The target was the ryanodine receptor Ryr from Pseudomonadota, possibly a single domain of it.

Target sequence: MARATELLSDAVEAIARVNHDVWAAKRIAEGWRYGPQRDDTGKLHPDLVAYEHLNEGEKAYDRETAQVIVAELLRRGLIKPGGMA

Starting nanobody, numbered sequentially along the chain: EVQLVESGGGLVQAGGSLRLSCAASGSIFSKSIVGWYRQAPGKQRVVVASIFPTGVTAYSNSVKGRFTISRDNAKNTVYLQMNSLKPEDTAVYYCWLNSWIPREYWGQGTQVTVSS

Computed backbone of the complex, before any changes:
């Protein structure tokens, strides 16, 4: 029980990290840069930092997306809870 | 404080290749977004490529397929491999780093000149 849950938690966090960085990389390629407040005209956004530098509230959005992705993979039988139970 | 030192610029014929390097001081490189911007004469500084701590990359449309960004965290160095160079790639190329204390750092720039 704990090992399977632990492995999925690690996968959720790893996917959340990549999910953020893909979004941020696209924004940067479009000419956006970090700014302390969002400014659409100036193309500034406070979340254009690496995932590790996001506050926990911002990370929660990425974790929610990651949890849905993992759940869908489990539902489809494409992955299993980690370890041999 | 982070210092960024670019190298590898120069003069090259169209169709040729160059590899830019940027060494960063300090301990924050591996946790930072790093990349390259360029500024052509009379133009604004624009993004070329970026690479994240996760290894996620992005490229401007004008360089996709020709340029490859990579990083070596052990050497605190980011690279830009530039292939199939065109005269419109002529610019000063700047190394860029965005740290966890949301600050941007810029190198002094390295000139790339592509002759036809």
């Amino acid at each position: 029980m704990a090992r399977a849950t632990e492995l999925l938690s690690d996968a959720v966090e790893a996917i959340a990290r990549v999910n953020h960085d893909v979004w941020a990389a696209k924004r940067i390629a479009e000419g956006w840069r970090y700014g302390p407040q969002r400014d659409d005209t100036g193309k500034l956004h406070p979340d254009l930092v690496a995932y590790e530098h996001l506050n926990e509230g911002e990370k929660a959005y990425d974790r929610e997306t990651a949890q849905v992705i993992v759940a869908e993979l489990l539902r489809r039988g494409l992955i299993k809870p980690g370890g041999m139970a | 404080e982070v210092q960024l030192v670019e190298s590898g610029g120069g003069l090259v014929q169209a169709g040729g290749s160059l590899r830019l390097s940027c060494a960063a001081s300090g301990s924050i490189f591996s946790k930072s977004i790093v990349g390259w911007y360029r500024q052509a004469p009379g133009k604004q500084r624009v993004v070329v490529a970026s690479i994240f701590p996760t290894g996620v990359t992005a490229y401007s449309n004008s360089v996709k397929g020709r340029f490859t960004i990579s990083r070596d965290n052990a050497k605190n160095t980011v690279y830009l491999q530039m292939n199939s160079l065109k005269p419109e790639d002529t610019a000063v190329y700047y190394c860029w780093l965005n740290s966890w204390i949301p600050r941007e750092y810029w190198g002094q720039g390295t000139q790339v000149t592509v002759s036809s």

All structures and binding effects described here were computed rather than measured, so however plausible, they remain predictions.

The first mutant combined Ile33Arg in the binder's CDR1 with Asn98Phe in CDR3. Ile33 had packed against the target's Ile28, Val49 and Ala50, and Asn98 had made a hydrogen bond to the backbone of target Leu48. The mutant ranked far lower than the template (the best design so far, here the starting nanobody). No reliable pose emerged. A charge on a nonpolar patch and a lost hydrogen bond could both have been costly, but their effects could not be separated.

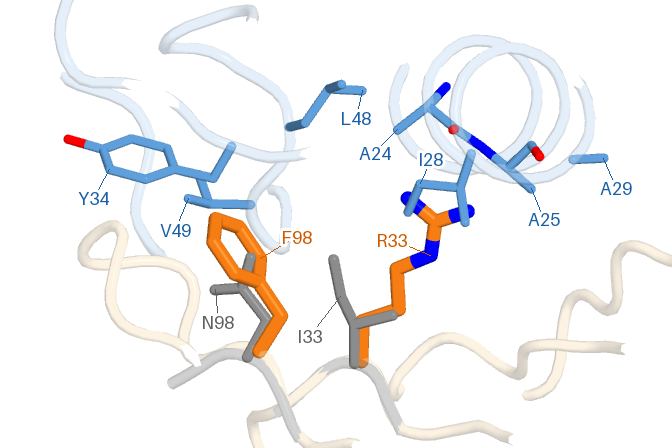
Ile33Arg and Asn98Phe laid onto the template's pose near target Ile28, Tyr34, Leu48 and Val49, with old side chains in gray, new ones in orange and target residues in blue. Dashes in these pictures mark polar contacts in a single prediction; the description keeps to bonds found in a majority of the models.

Ile33Ser changed only the binder residue that lay against target Ile28, Val49 and Ala50. It was predicted to weaken binding. Serine kept no steady contact, the Asn98 hydrogen bond disappeared, and the binder's Trp100 moved from target His53 to Ile28, Leu48 and Val49. A small polar side chain probably left the nonpolar patch uncovered, and CDR3 seemed to rearrange in response.

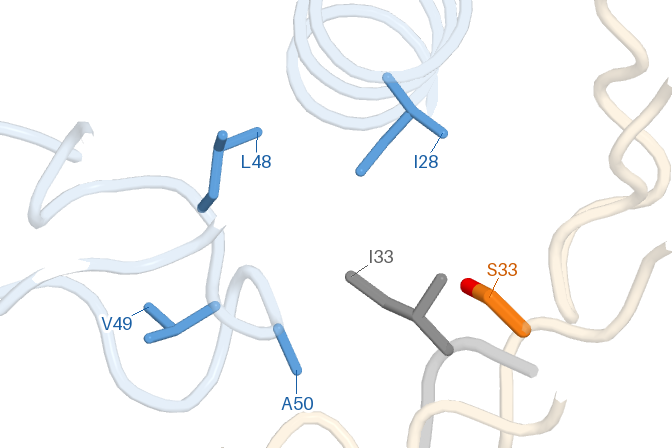
Ile33Ser with target Ile28, Leu48, Val49 and Ala50.

Ile33Leu placed an isomer of isoleucine at the same site, facing target Ile28, Val49 and Ala50. The calculation strongly disfavored it, and the complex could not be modelled with confidence. Since the two side chains share size and nonpolar character, shape was the likely issue: isoleucine branches at the beta carbon, leucine one carbon farther out.

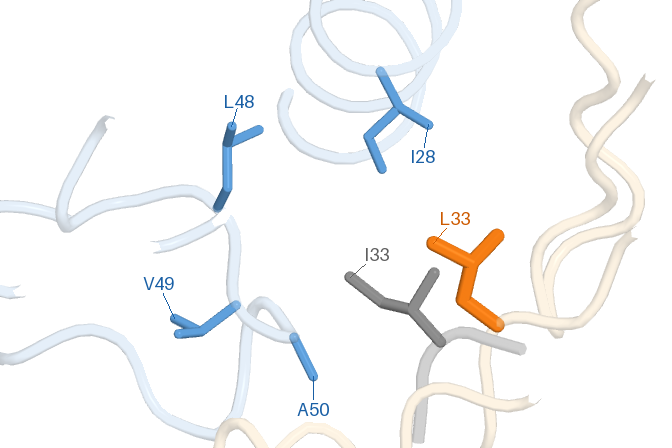
Ile33Leu with target Ile28, Leu48, Val49 and Ala50.

In CDR2, Phe52Asn replaced a binder ring that rested on Asp21, Ala24, Ala25 and Ile28 of a target helix. This mutant ranked far lower and had no dependable pose. Alanines leave a shallow, nonpolar surface on a helix, which a short polar amide was probably ill suited to cover.

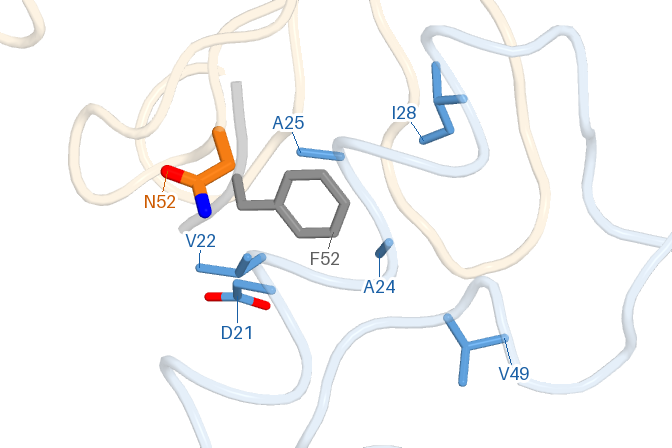
Phe52Asn with target Asp21, Ala24, Ala25 and Ile28.

Lys31Met altered a CDR1 residue that only grazed the target's Ala50 and His53. Weaker binding was predicted. Methionine stayed just as marginal, while elsewhere the binder's framework Tyr37 lost its packing on target Arg33. The contacts at position 31 did not explain the result.

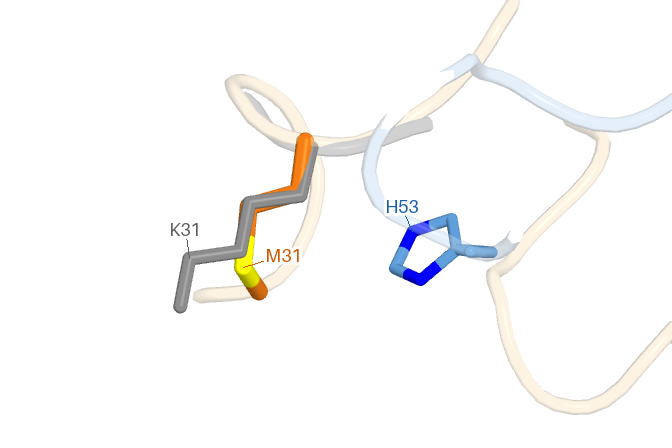
Ala50's neighbour on the target, His53, beside the binder's Lys31Met.

Ala58Val added two methyl groups to a CDR2 residue that sat on target Ala25. The substitution was disfavored. Valine still touched Ala25, but the pose shifted: the binder's Ile33 lost all its packing, and Trp100 settled on target Ala24, Leu48 and Val49. The extra bulk may have pushed the binder away from a close fit against the helix.

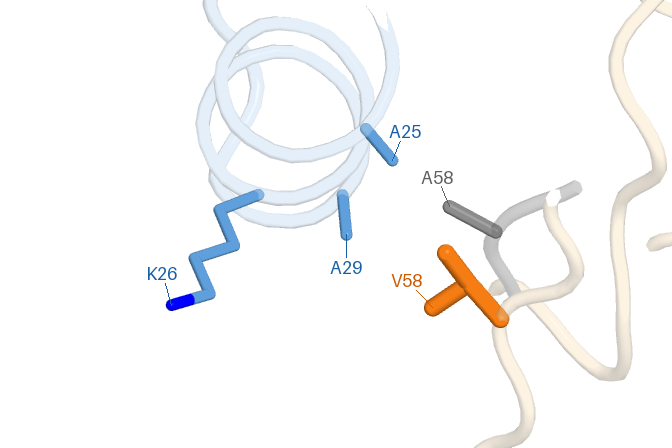
Ala58Val with target Ala25, Lys26 and Ala29.

The next mutant paired Ile33Val with Thr54Ile. The binder's Ile33 had covered target Ile28, Val49 and Ala50, while Thr54 in CDR2 had packed on target Arg17 and Asp21 and hydrogen-bonded to the latter. The pair ranked lower than the template. Val33 made no lasting contact, and Ile54 packed on Arg17 and Val18 but had no hydroxyl to offer Asp21. The binder's Tyr37 also left target Arg33. Either the shorter reach at 33 or the missing hydrogen bond at 54 could have been responsible.

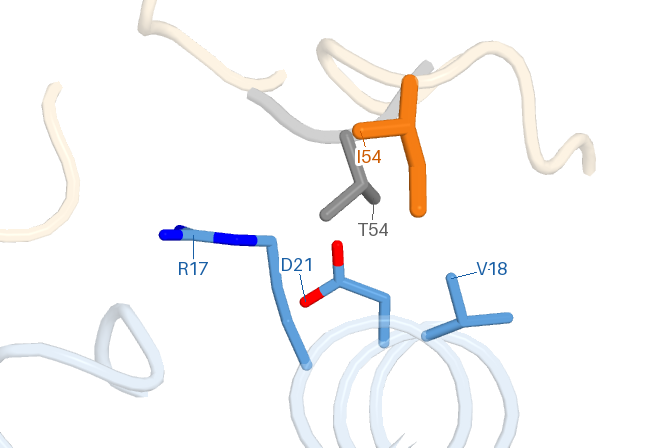
Thr54Ile with target Arg17, Val18 and Asp21.

Ser99Asn changed a CDR3 residue that had no stable contact with the target. Predicted binding was essentially unchanged, and the template was retained. Asparagine did not engage the target either, which probably explained the tolerance. Other contacts did move: the binder's Trp100 gained target Ala50, Ile33 lost Val49 and Ala50, and Tyr37 lost Arg33.

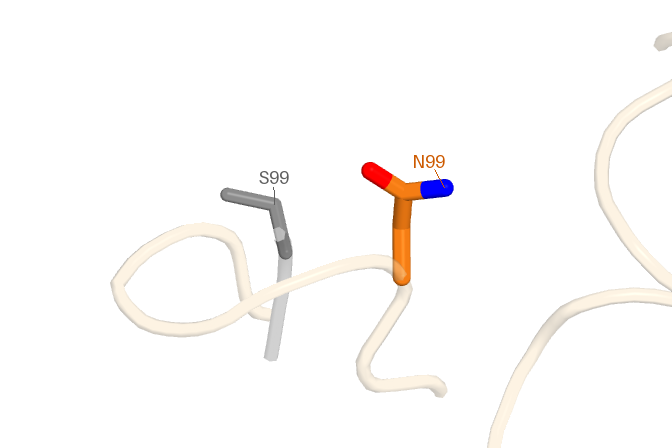
Ser99Asn, with no target residue near enough to be drawn.

Phe52Leu put an aliphatic side chain where the binder's ring had spanned target Asp21, Ala24, Ala25 and Ile28. It was predicted to weaken binding greatly, and no trustworthy pose was found. Nonpolar character alone was apparently insufficient here, perhaps because the short, forked leucine could not lie along the helix as the ring had.

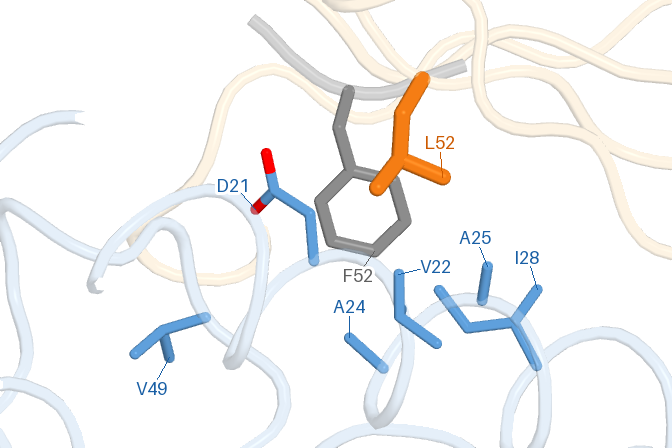
Phe52Leu with target Asp21, Ala24, Ala25 and Ile28.

Trp100Thr exchanged a large CDR3 residue, packed against target His53, for a small polar one. The calculation favored this mutant, and it became the template. Threonine only brushed His53, and the binder's Tyr37 no longer packed on target Arg33, so added contact did not account for the gain. Tryptophan had changed partners in several earlier mutants, and removing it may have let the loop settle more consistently.

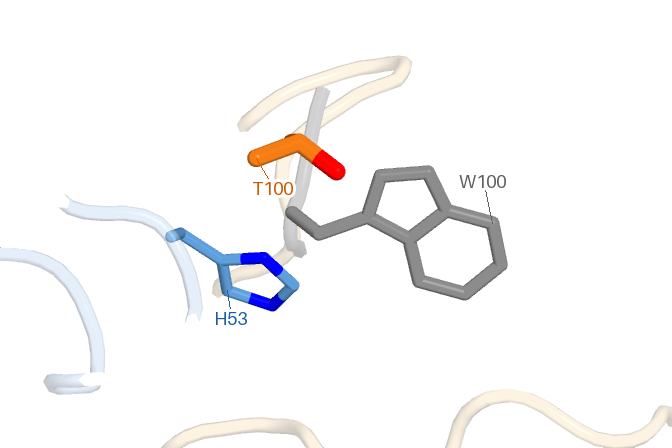
Trp100Thr with target His53.

On the Thr100 template, Ile33Tyr was tested together with Ala58Gly. The binder's Ile33 had contacted target Ile28, Val49 and Ala50, and Ala58 had contacted Ala25. This combination ranked lower. Tyr33 packed on Ile28, Leu48 and Val49 and hydrogen-bonded to the Leu48 backbone, but Gly58 hardly reached Ala25 or Ala29, and the binder's Pro53 came off target Ala50. The loss of a methyl group, a more flexible backbone or the bulk of tyrosine may have outweighed the new bond.

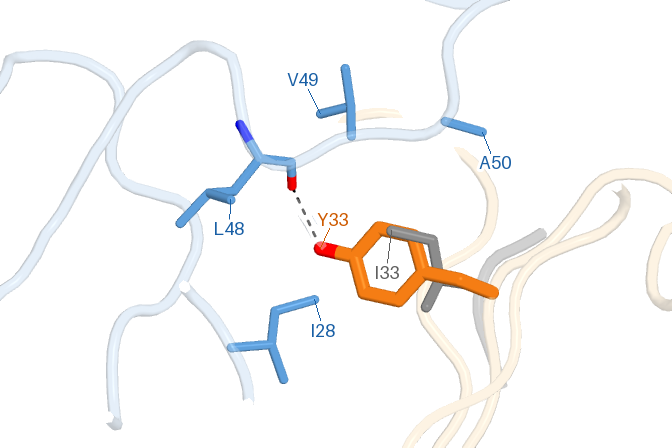
Ile33Tyr with target Ile28, Leu48, Val49 and Ala50.

Asn98Met addressed a CDR3 residue that, in the current template, made only glancing contact with target Tyr34, Leu48 and Val49. Stronger binding was predicted, and Met98 was carried forward with Thr100. Methionine packed on Tyr34, the binder's Pro102 gained packing on target Val49, and the Thr100 backbone formed a hydrogen bond to target His53. Binder Ile33 lost Ile28, and Pro53 lost Ala50. A flexible, sulfur-containing side chain often sits well on an aromatic ring, and probably served better than an amide that had lost its hydrogen bond.

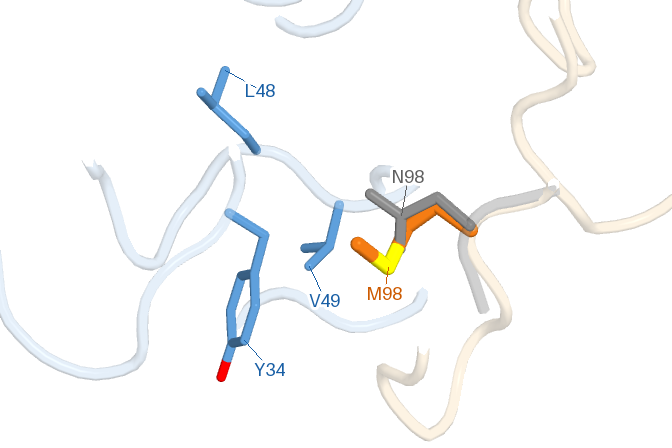
Asn98Met with target Tyr34, Leu48 and Val49.

Pro53Ile in CDR2 was combined with Ile101Arg in CDR3. Both binder residues were peripheral, with Pro53 skimming target Asp21 and Ala50, and Ile101 skimming His53. The calculation disfavored the pair. Ile53 lay loosely near target Arg17 and Glu52, and Arg101 remained at the fringe of His53. The contacts offered no clear explanation, although removing proline may have loosened CDR2.

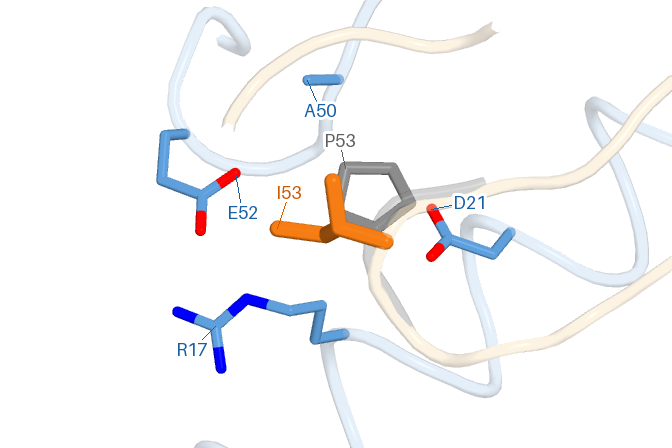
Pro53Ile with target Arg17, Asp21, Ala50 and Glu52.

Thr100Glu introduced a negative charge at the binder residue whose backbone hydrogen-bonded to target His53. The mutant ranked about level with the template, so threonine stayed. Glutamate preserved the bond and added packing on His53. A backbone bond does not require a particular side chain, which may explain why the two performed alike.

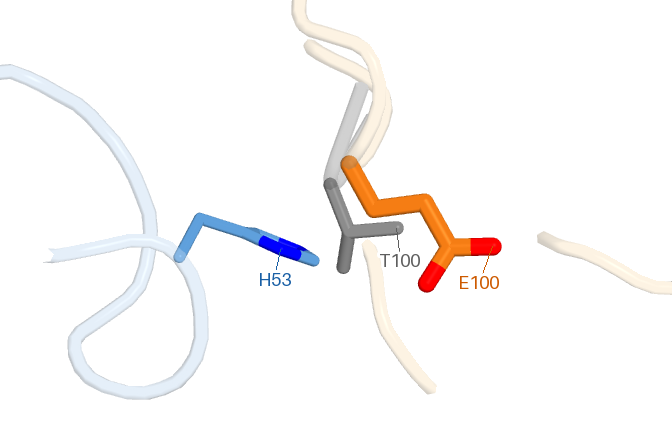
Thr100Glu with target His53.

Phe52Trp enlarged the binder ring lying on target Asp21, Ala24, Ala25 and Ile28. The calculation showed no real preference, and the substitution was not adopted. Tryptophan covered the same residues, and the binder's Thr54 gained a backbone hydrogen bond to Asp21. The site seemed to have room for a larger flat side chain without rewarding it.

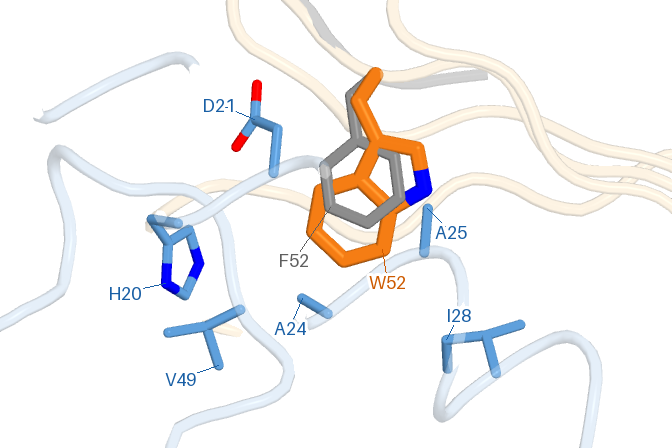
Phe52Trp with target His20, Asp21, Ala24, Ala25 and Ile28.

Ser50Asn and Phe52Met changed two nearby CDR2 positions together. The binder's Ser50 had scarcely reached target Ala25 and Ile28, whereas Phe52 had packed on Asp21, Ala24, Ala25 and Ile28. This mutant ranked higher and became the template. Asn50 hydrogen-bonded to the Ala25 backbone and packed on Ala25 and Ile28, while Met52 kept Asp21, Ala24 and Ala25 but gave up Ile28. The binder's Ile33 and Trp96 regained packing on Ile28, and Thr54 added a backbone hydrogen bond to Asp21. Unbranched methionine may have followed the helix better than leucine could, with asparagine filling in beside it. Neither substitution was tested alone, so the credit belonged to the pair.

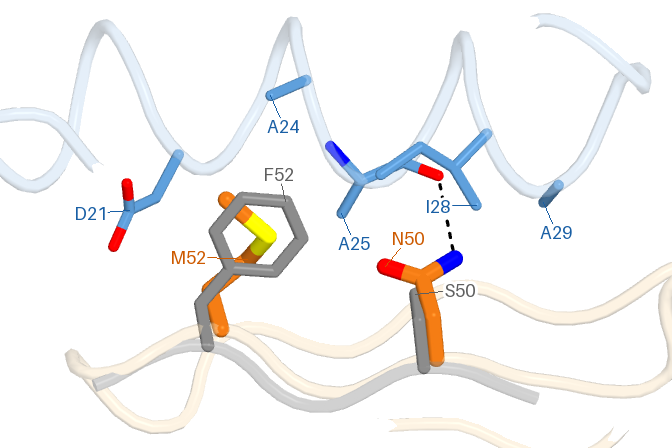
Ser50Asn and Phe52Met with target Asp21, Ala24, Ala25, Ile28 and Ala29.

That mutant was the best design overall. It carried Ser50Asn, Phe52Met, Asn98Met and Trp100Thr, ranked far higher than the starting nanobody, and had a confidently predicted interface.

Final sequence: EVQLVESGGGLVQAGGSLRLSCAASGSIFSKSIVGWYRQAPGKQRVVVANIMPTGVTAYSNSVKGRFTISRDNAKNTVYLQMNSLKPEDTAVYYCWLMSTIPREYWGQGTQVTVSS

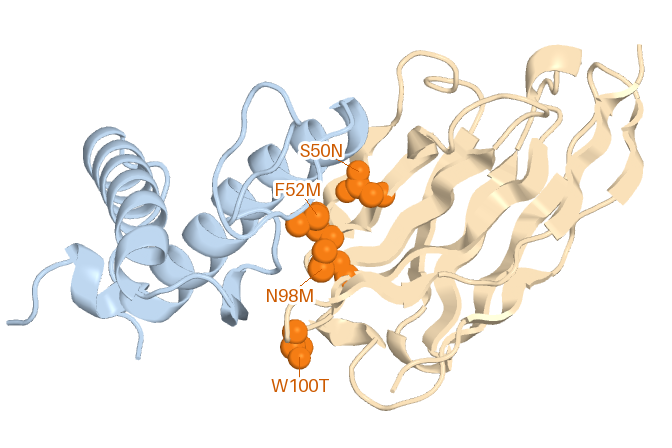
The whole final complex, with the target in pale blue, the binder in pale orange and the side chains that differ from the start as orange spheres.

The predictions favored a binder that fitted closely along the target helix from Arg17 to Ala29. Binder Thr54 supplied hydrogen bonds to Asp21, Val56 covered Asp21 and Val22, and the small Ala58 sat on Ala25. Position 52 appeared to need a side chain able to lie across Ala24 and Ala25: an aromatic ring, or methionine accompanied by Asn50 and its bond to the target backbone. Target Ile28 was a shared packing point for binder Ile33, Val47, Asn50 and Trp96.

On the target's loops, the calculation favored isoleucine at binder position 33 against Val49 and Ala50, and methionine at 98 against Tyr34. Binder Pro102 packed on Tyr34 and Val49, and Glu104 formed a salt bridge with target Arg33, although neither was varied. At position 100, threonine or glutamate was preferred to tryptophan, and position 99 tolerated asparagine.

The predictions argued against replacing binder Ile33, even with leucine, against asparagine or leucine at 52, and against the added bulk of valine at 58. Changes at the periphery that formed no firm contact, as at positions 31, 53 and 101, were also disfavored.